The target is a NUDIX hydrolase from Burkholderiaceae, possibly one domain of it: MKERATVLCQRGDRILLVARPRARWVLPGGKPRRGETLRDAARRELTEETGIVCRAVRPLFQFAGGNKQHHVFVADIEASAIARPAQEIARCAWFDRQAIASIDCSRPTPFIVRRALKVLDDERYVMAYMEAMLLQAAA

The starting binder is a nanobody: QVQLQESGGGLVEAGGSLRLSCLGSGLISSLKFVGWFRQAPGKEREFVASILSGGSFLNYADSVKGRFTISRDNAKNTVYLQMSSLKPEDTAVYYCAGPRGGSDPVWGQGTQVTVSS

Predicted starting complex, target first:
């Protein structure tokens, strides 16, 4: 099974997808070069495909889909980041999370996005709750 | 309704180890997450580590990364904090806590950890 670095970028409630000419939407990503870590491949592919230079990426999970093992990362990007298609990519667009189910995506993409958003939502809930707990303790 | 009780605190020399336990009086897994917090004299209570009920999303304060490990054992209804390479700066009362049903948190009573130099 081929390895793929697959990158989730959020800007507000929207998720970045890319597409080759006349192809289905996918998350940014690609396979690592020889000697390249999956983390480095995630950063490189995001920039090559969209022009976005992220501050960092961190791993979320792995997902087996199609003929690929997706190593899914979340990218930390500037709120003002602008995606522009480059290399083999003809289109970049930011989609509302609710719209993903109706978008013509590659088969694994909606499942990867749904799982990634669930993980990130749970993380945000925990962090917000802990902050509230600490504020109550200080009062 | 879950209540939490910490144990395992004590006096330890710098470089030493302790394991804290957070025991629930009801199912601790009913709390969406459990966190460890600490409060040193004259300071505000601060986050140390947390774990989701399913055992995922291990999160640590930068000051303890690589030295402390949070874990859970659902069969014993307990969440643990394994503390290693202890420093005098780790001296504090340690609390476990989590979200009670509704919006109010449940806190344990606390256990004292004192690290001597």
């Amino acid at each position: 099974m081929k390895e793929r670095a697959t990158v989730l970028c959020q800007r507000g409630d929207r998720i970045l997808l890319v597409a080759r000419p006349r192809a289905r939407w996918v998350l940014p990503g690609g396979k690592p070069r020889r000697g390249e870590t999956l983390r480095d491949a995630a950063r490189r592919e995001l920039t090559e495909e969209t022009g976005i230079v992220c501050r960092a990426v961190r791993p979320l999970f792995q997902f087996a889909g199609g003929n690929k093992q997706h190593h899914v990362f979340v990218a930390d990007i500037e709120a003002s980041a602008i995606a522009r298609p480059a290399q083999e990519i003809a289109r970049c667009a930011w989609f509302d999370r609710q719209a993903i189910a109706s978008i013509d995506c590659s088969r694994p993409t909606p499942f990867i996005v749904r799982r990634a958003l669930k993980v990130l939502d749970d993380e945000r809930y925990v962090m917000a709750y802990m902050e509230a707990m600490l504020l109550q303790a200080a009062a | 309704q879950v209540q939490l009780q910490e144990s395992g605190g004590g006096l330890v020399e710098a470089g030493g180890s302790l394991r804290l336990s957070c025991l629930g009086s009801g199912l601790i897994s009913s709390l969406k997450f459990v966190g460890w917090f600490r409060q040193a004299p004259g300071k505000e209570r601060e986050f140390v580590a947390s774990i989701l009920s399913g055992g995922s999303f291990l999160n640590y304060a930068d000051s303890v990364k690589g030295r402390f490990t949070i874990s859970r054992d659902n069969a014993k209804n307990t969440v643990y904090l394994q503390m290693s390479s202890l420093k005098p700066e780790d001296t504090a009362v340690y609390y476990c806590a989590g979200p009670r049903g509704g919006s109010d948190p449940v806190w344990g009573q606390g256990t004292q950890v004192t690290v001597s130099s």

The site is a helical stretch near the target's C-terminus. It runs from acidic Asp122 and Glu123, through a hydrophobic face of Tyr125, Val126, Tyr129, Met130, Met133 and Leu134, to Gln136 and Ala137. Below, residues numbered 118 or higher are the target's, and all others are the binder's. Every structure and outcome is a computed prediction, with no measured affinity behind it.

At the start, the binder's Phe33 lies across the hydrophobic face, and Lys32 forms a salt bridge with Asp122. Leu52 and Phe57 meet Val126, CDR3 reaches Tyr129, and framework residues Phe37, Arg45, Phe47 and Trp107 cover the far end.

The first mutant, S56G, ranks higher than the starting design. Neither serine nor glycine at this CDR2 position holds a contact with the target, so the interface offers no explanation, though glycine may ease a turn in the loop. This mutant becomes the running best.

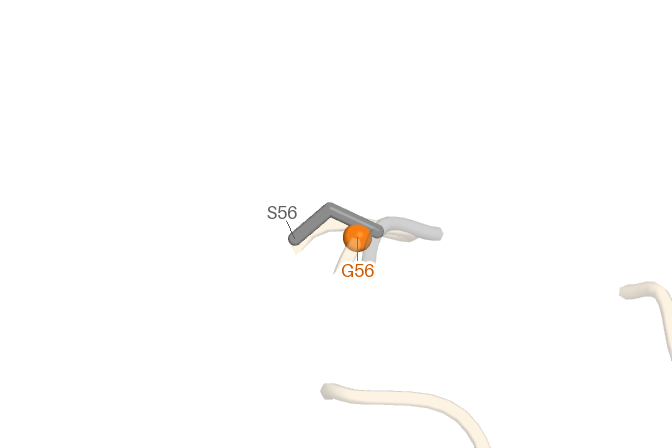
S56G, with no target residue near enough to draw; close-ups show old side chains in gray, new ones in orange and target residues in blue. The close-ups each come from a single predicted structure, whose polar contacts are dashed; a bond that most other predictions lack is treated as absent in the text.

F33Y is predicted to be strongly deleterious. In CDR1, Phe33 rests against the target's Tyr125, Val126, Tyr129, Met130 and Met133, whereas the tyrosine mutant cannot be placed reliably. The added hydroxyl may be hard to bury in such nonpolar surroundings.

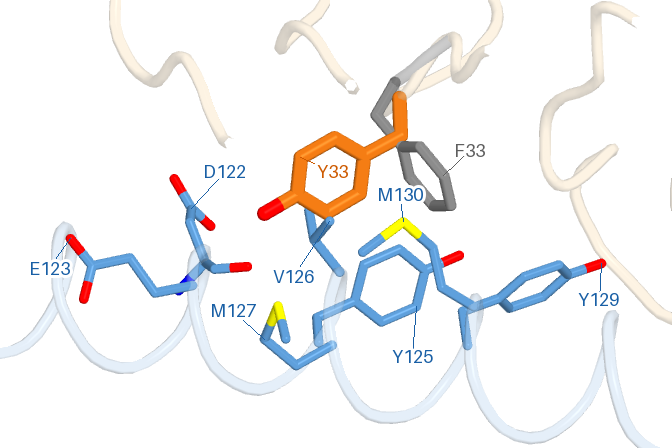
F33Y overlaid on the earlier pose, with target residues including Tyr125, Val126, Tyr129 and Met130.

With R100T, predicted affinity decreases. Arginine and threonine at this CDR3 position both just graze the target's Tyr129, so the contacts do not account for the loss.

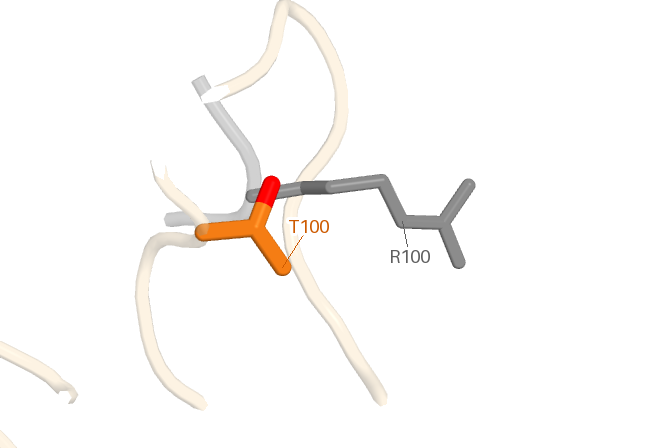
R100T, with no target residue in drawing range.

G101R, next along CDR3, ranks lower than the running best. Neither residue makes a lasting contact with the target. The loop may need glycine's flexibility here, but that is conjecture.

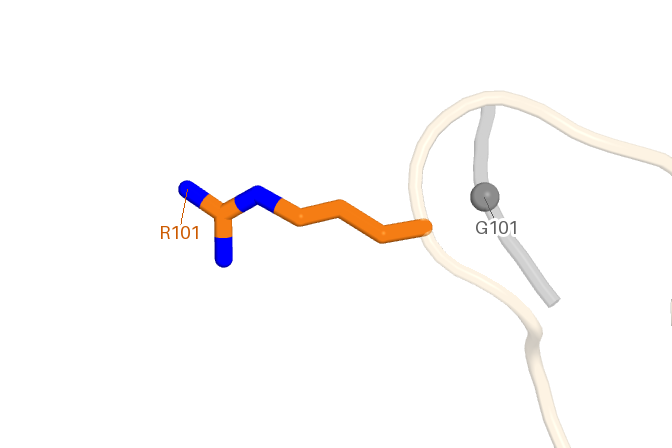
G101R, with no target residue close enough to show.

K32S + F33Y + G101P ranks far lower and yields no dependable binding pose. Serine removes the charge with which Lys32 pairs with the target's Asp122, near the like-charged Lys118, and shortens a side chain that lay against Tyr125. Proline restricts the CDR3 backbone. F33Y is already very costly alone, so the other edits cannot be judged.

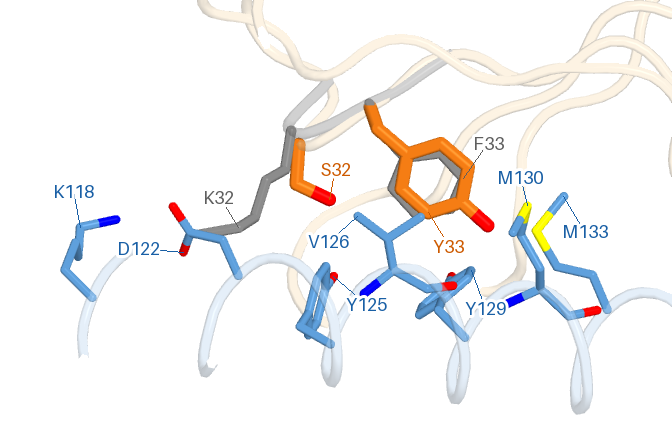
K32S and F33Y overlaid on the earlier pose, with target residues including Lys118, Asp122, Tyr125 and Tyr129.

G98S sharply decreases predicted affinity. Gly98 in CDR3 only brushes the target's Met133, yet with serine the binder's placement becomes uncertain. That faint contact explains little; perhaps the base of the loop has no room for a side chain.

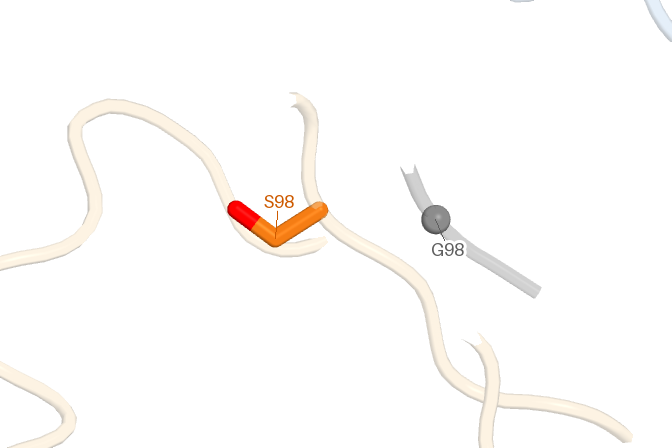
G98S, with no target residue near enough to draw.

F33E ranks far lower. The broad packing of Phe33 gives way to a complex that cannot be modelled with confidence. A likely reason is that glutamate must shed water to enter this hydrophobic face and finds no positive partner there.

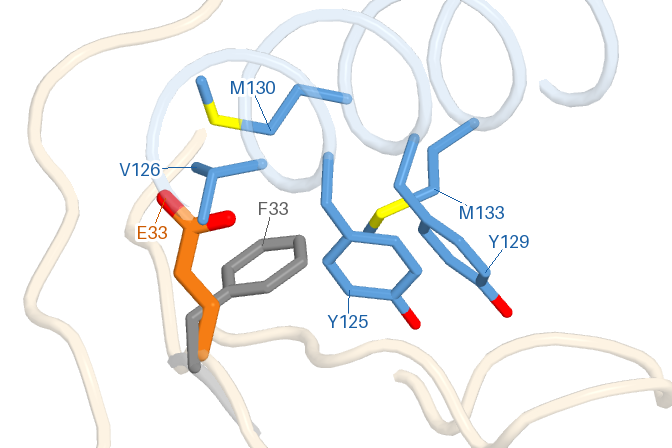
F33E overlaid on the earlier pose, with target Tyr125, Val126, Tyr129, Met130 and Met133.

K32R is predicted to be highly deleterious. Lys32 bridges to the target's Asp122 and leans on Tyr125, while the arginine mutant has no reliable pose. Keeping the charge is evidently not enough, and the bulkier guanidinium group may fit poorly near the target's Lys118.

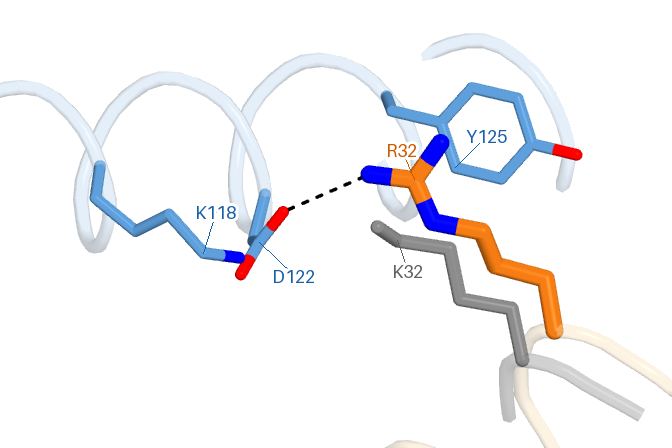
K32R beside target Lys118, Asp122 and Tyr125.

With G102R, predicted affinity increases. Arginine, like the glycine before it, only grazes the target's Tyr129, but neighboring Gly101 gains a backbone hydrogen bond to that tyrosine. The benefit may therefore be indirect, through the shape of CDR3. The running best now carries S56G + G102R.

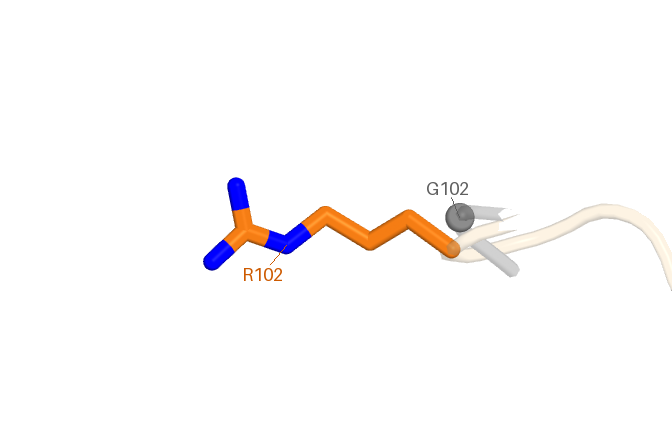
G102R, with no target residue in drawing range.

L52T + P99V + G101A ranks far below the new running best. The edits replace Leu52, which now lies against the target's Asp122, and two partners of Tyr129: Pro99, which packs against it, and Gly101, which hydrogen-bonds to it. No trustworthy pose emerges. A distorted CDR3 is plausible, but no single edit can be blamed.

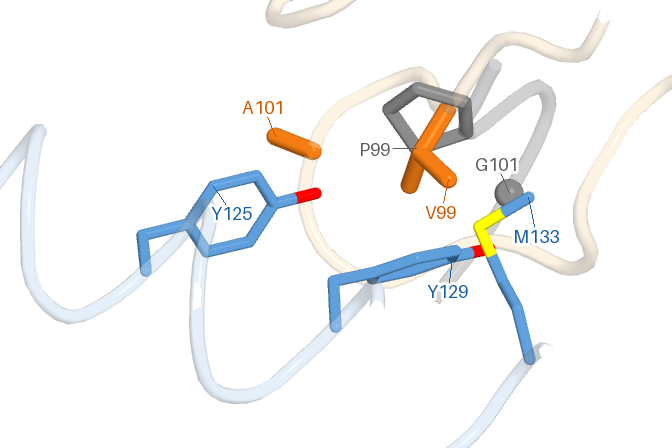
P99V and G101A overlaid on the earlier pose, with target Tyr125, Tyr129 and Met133.

F57T brings a large decrease in predicted affinity. The Phe57 ring in CDR2 spans the target's Glu123, Val126 and Met127, whereas threonine retains only a glancing contact with Glu123. The small polar side chain seems unable to cover this patch of the helix.

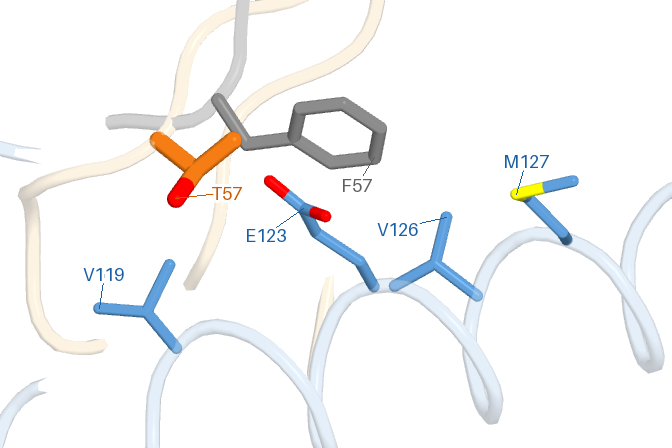
F57T beside target Val119, Glu123, Val126 and Met127.

S50V + F57H + P99Y is predicted to be strongly deleterious, and its pose is uncertain. Valine enlarges Ser50, which skimmed the target's Val126 and Met130. Histidine makes the ring at position 57 smaller and more polar, and tyrosine replaces the compact proline against Tyr129. Any of these could disturb the fit.

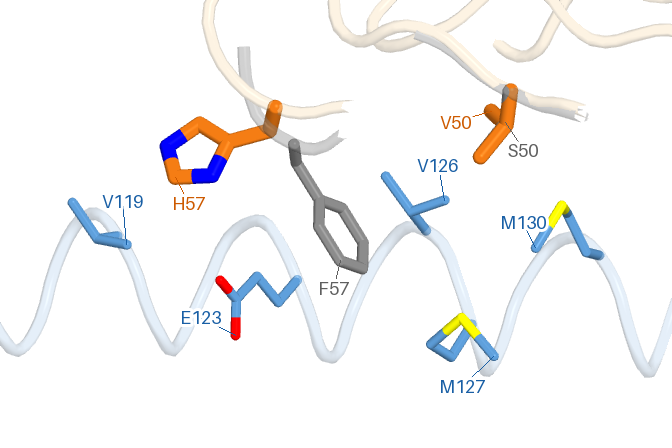
S50V and F57H overlaid on the earlier pose, with target residues including Glu123, Val126, Met127 and Met130.

F33I ranks lower than the running best. Isoleucine keeps the target's Tyr125, Val126 and Tyr129 but no longer reaches Met130 or Met133. Elsewhere, Gly35 gains a backbone hydrogen bond to Tyr129, Phe37 trades Met130 for Tyr129, and Leu52 meets Tyr125, while Lys32 loses its salt bridge and Arg45 leaves Leu134. The penalty is milder than for tyrosine or glutamate, which suggests that position 33 should stay fully nonpolar.

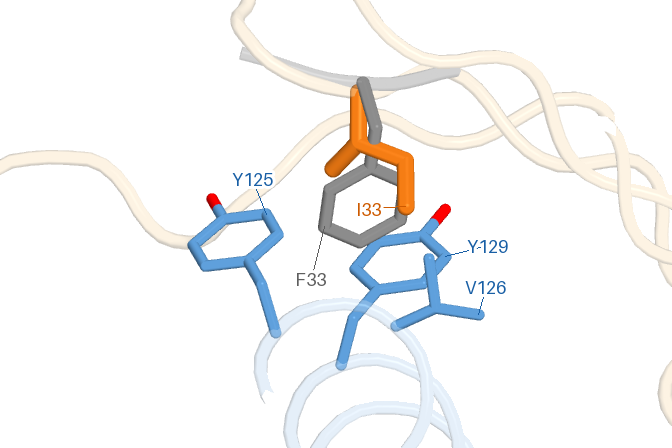
F33I, with the old binder overlaid on the new pose, beside target Tyr125, Val126 and Tyr129.

P105G decreases predicted affinity. Pro105 in CDR3 sits against the target's Met133, while glycine merely brushes Met133 and Tyr129. The backbone hydrogen bond from Asp104 to Tyr129 gives way to one from Arg100, and Ser50 gains Met130, but Phe33 loses Tyr125 and Leu52 loses Asp122. A looser loop may be unsettling the wider interface.

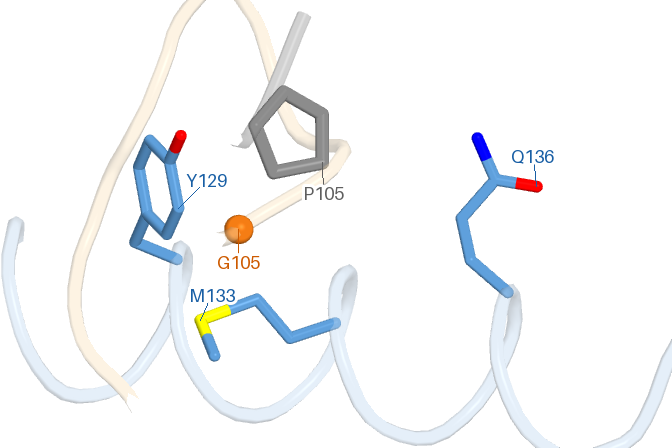
P105G beside target Tyr129, Met133 and Gln136.

G55A ranks far lower. Gly55 has no stable contact with the target, so contacts cannot explain why the alanine mutant lacks a reliable pose. This CDR2 turn may require backbone angles that only glycine adopts easily.

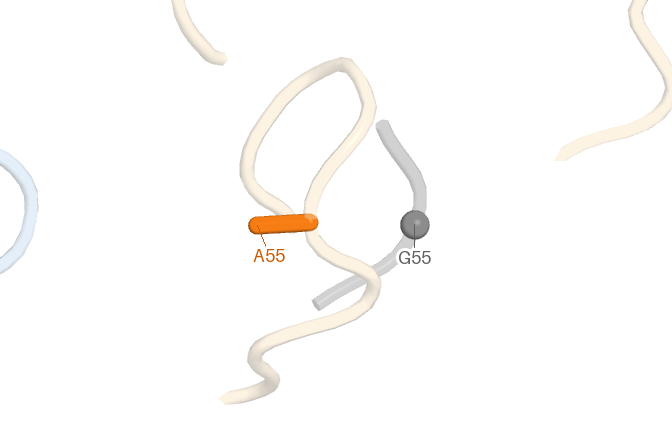
G55A overlaid on the earlier pose, with no target residue close enough to show.

R102D is predicted to be deleterious. Aspartate loses arginine's light touch on the target's Tyr129, and the backbone hydrogen bonds to that tyrosine from Gly101 and Asp104 are replaced by one from Ser103. Arginine thus outranks both glycine and aspartate, possibly because it better sets how the loop faces Tyr129.

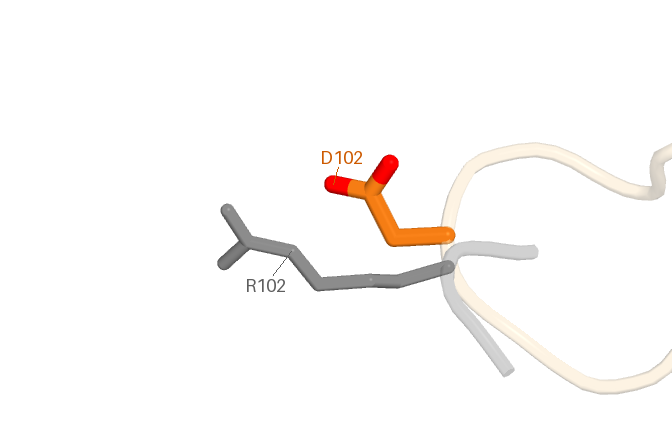
R102D, with no target residue near enough to draw.

For K32R + L52A + F57Y, predicted affinity decreases steeply, and the binder cannot be confidently positioned. Lys32 and Leu52 both contacted the target's Asp122, and tyrosine adds a hydroxyl to the ring that covered Glu123, Val126 and Met127. K32R alone causes a large loss, so the cost of its companions remains unknown.

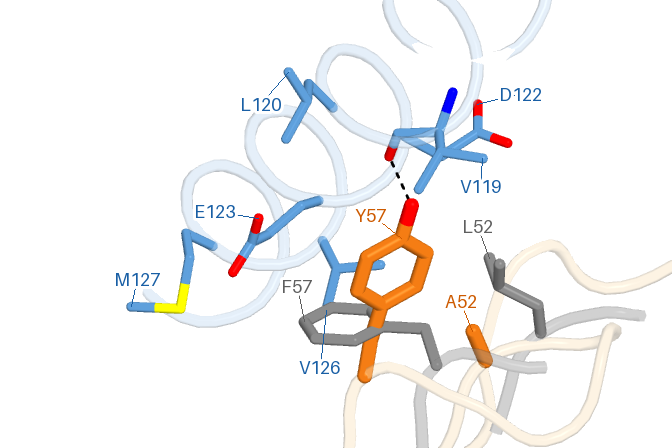
L52A and F57Y beside target residues including Asp122, Glu123, Val126 and Met127.

F33I + N59T + P105G ranks higher, and the binder shifts on the helix. Ile33 holds the target's Tyr125, Val126 and Tyr129 and releases the methionines. In CDR2, Thr59 packs against Val126, where asparagine only skimmed Met127 and Met130. Gly105 exchanges proline's packing against Met133 for a backbone hydrogen bond to Gln136. Gly35 and Phe37 engage Tyr129 and Phe57 reaches Asp122, while the Lys32 salt bridge, the Phe37 contact with Met130 and the Gly101 hydrogen bond disappear.

F33I and P105G each rank lower alone, so the edits may complement one another in the shifted pose. N59T is never tested by itself and cannot take sole credit. All three are kept.

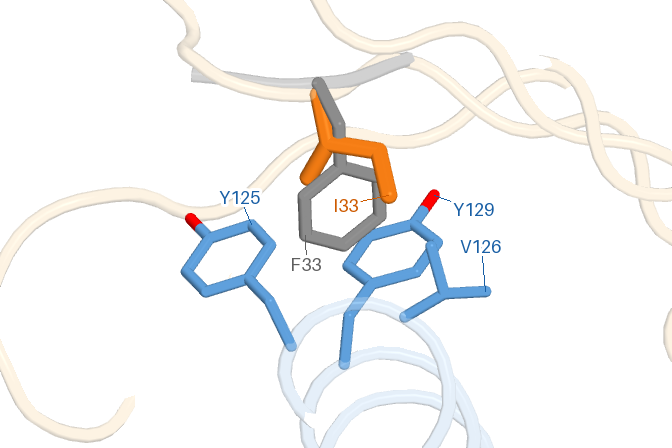
F33I from F33I + N59T + P105G, with the old binder overlaid on the new pose, beside target Tyr125, Val126 and Tyr129.

The best design overall is F33I + S56G + N59T + G102R + P105G. It ranks far higher than the start, and its interface is predicted with moderate confidence.

Its sequence is: QVQLQESGGGLVEAGGSLRLSCLGSGLISSLKIVGWFRQAPGKEREFVASILSGGGFLTYADSVKGRFTISRDNAKNTVYLQMSSLKPEDTAVYYCAGPRGRSDGVWGQGTQVTVSS

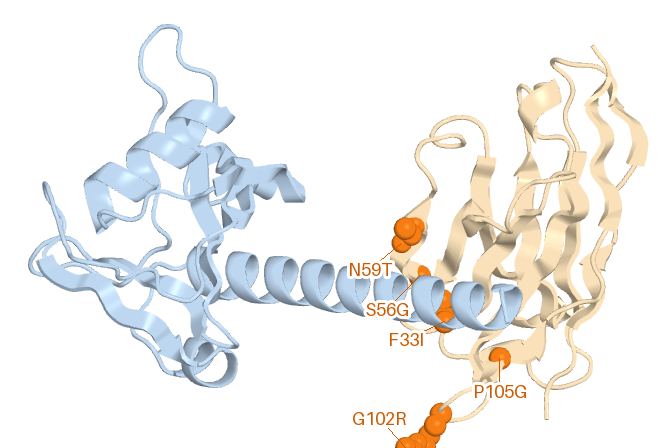
The final complex, with the target in pale blue, the binder in pale orange and side chains that differ from the start as orange spheres.

Against this target, the predictions favor a nonpolar surface along the helix, centered on Tyr129. The binder's Ile33, Phe37 and Pro99 surround that ring, and the backbones of Gly35 and Ala97 hydrogen-bond to it. Position 33 does best with a hydrophobic side chain: phenylalanine in the original pose, or isoleucine together with Thr59 and Gly105. Toward the acidic end, the favored design keeps a large ring at Phe57, along with Leu52 and Lys32, although the salt bridge is dispensable. Framework residues Phe37, Arg45, Phe47 and Trp107 cover the target's Met130, Met133, Leu134 and Ala137.

In the loops, the predictions prefer glycine at 55, 56, 98 and 101 and arginine at 100 and 102, despite little direct contact. They disfavor a hydroxyl or negative charge at 33, a small polar residue at 57, arginine at 32, and either F33I or P105G on its own.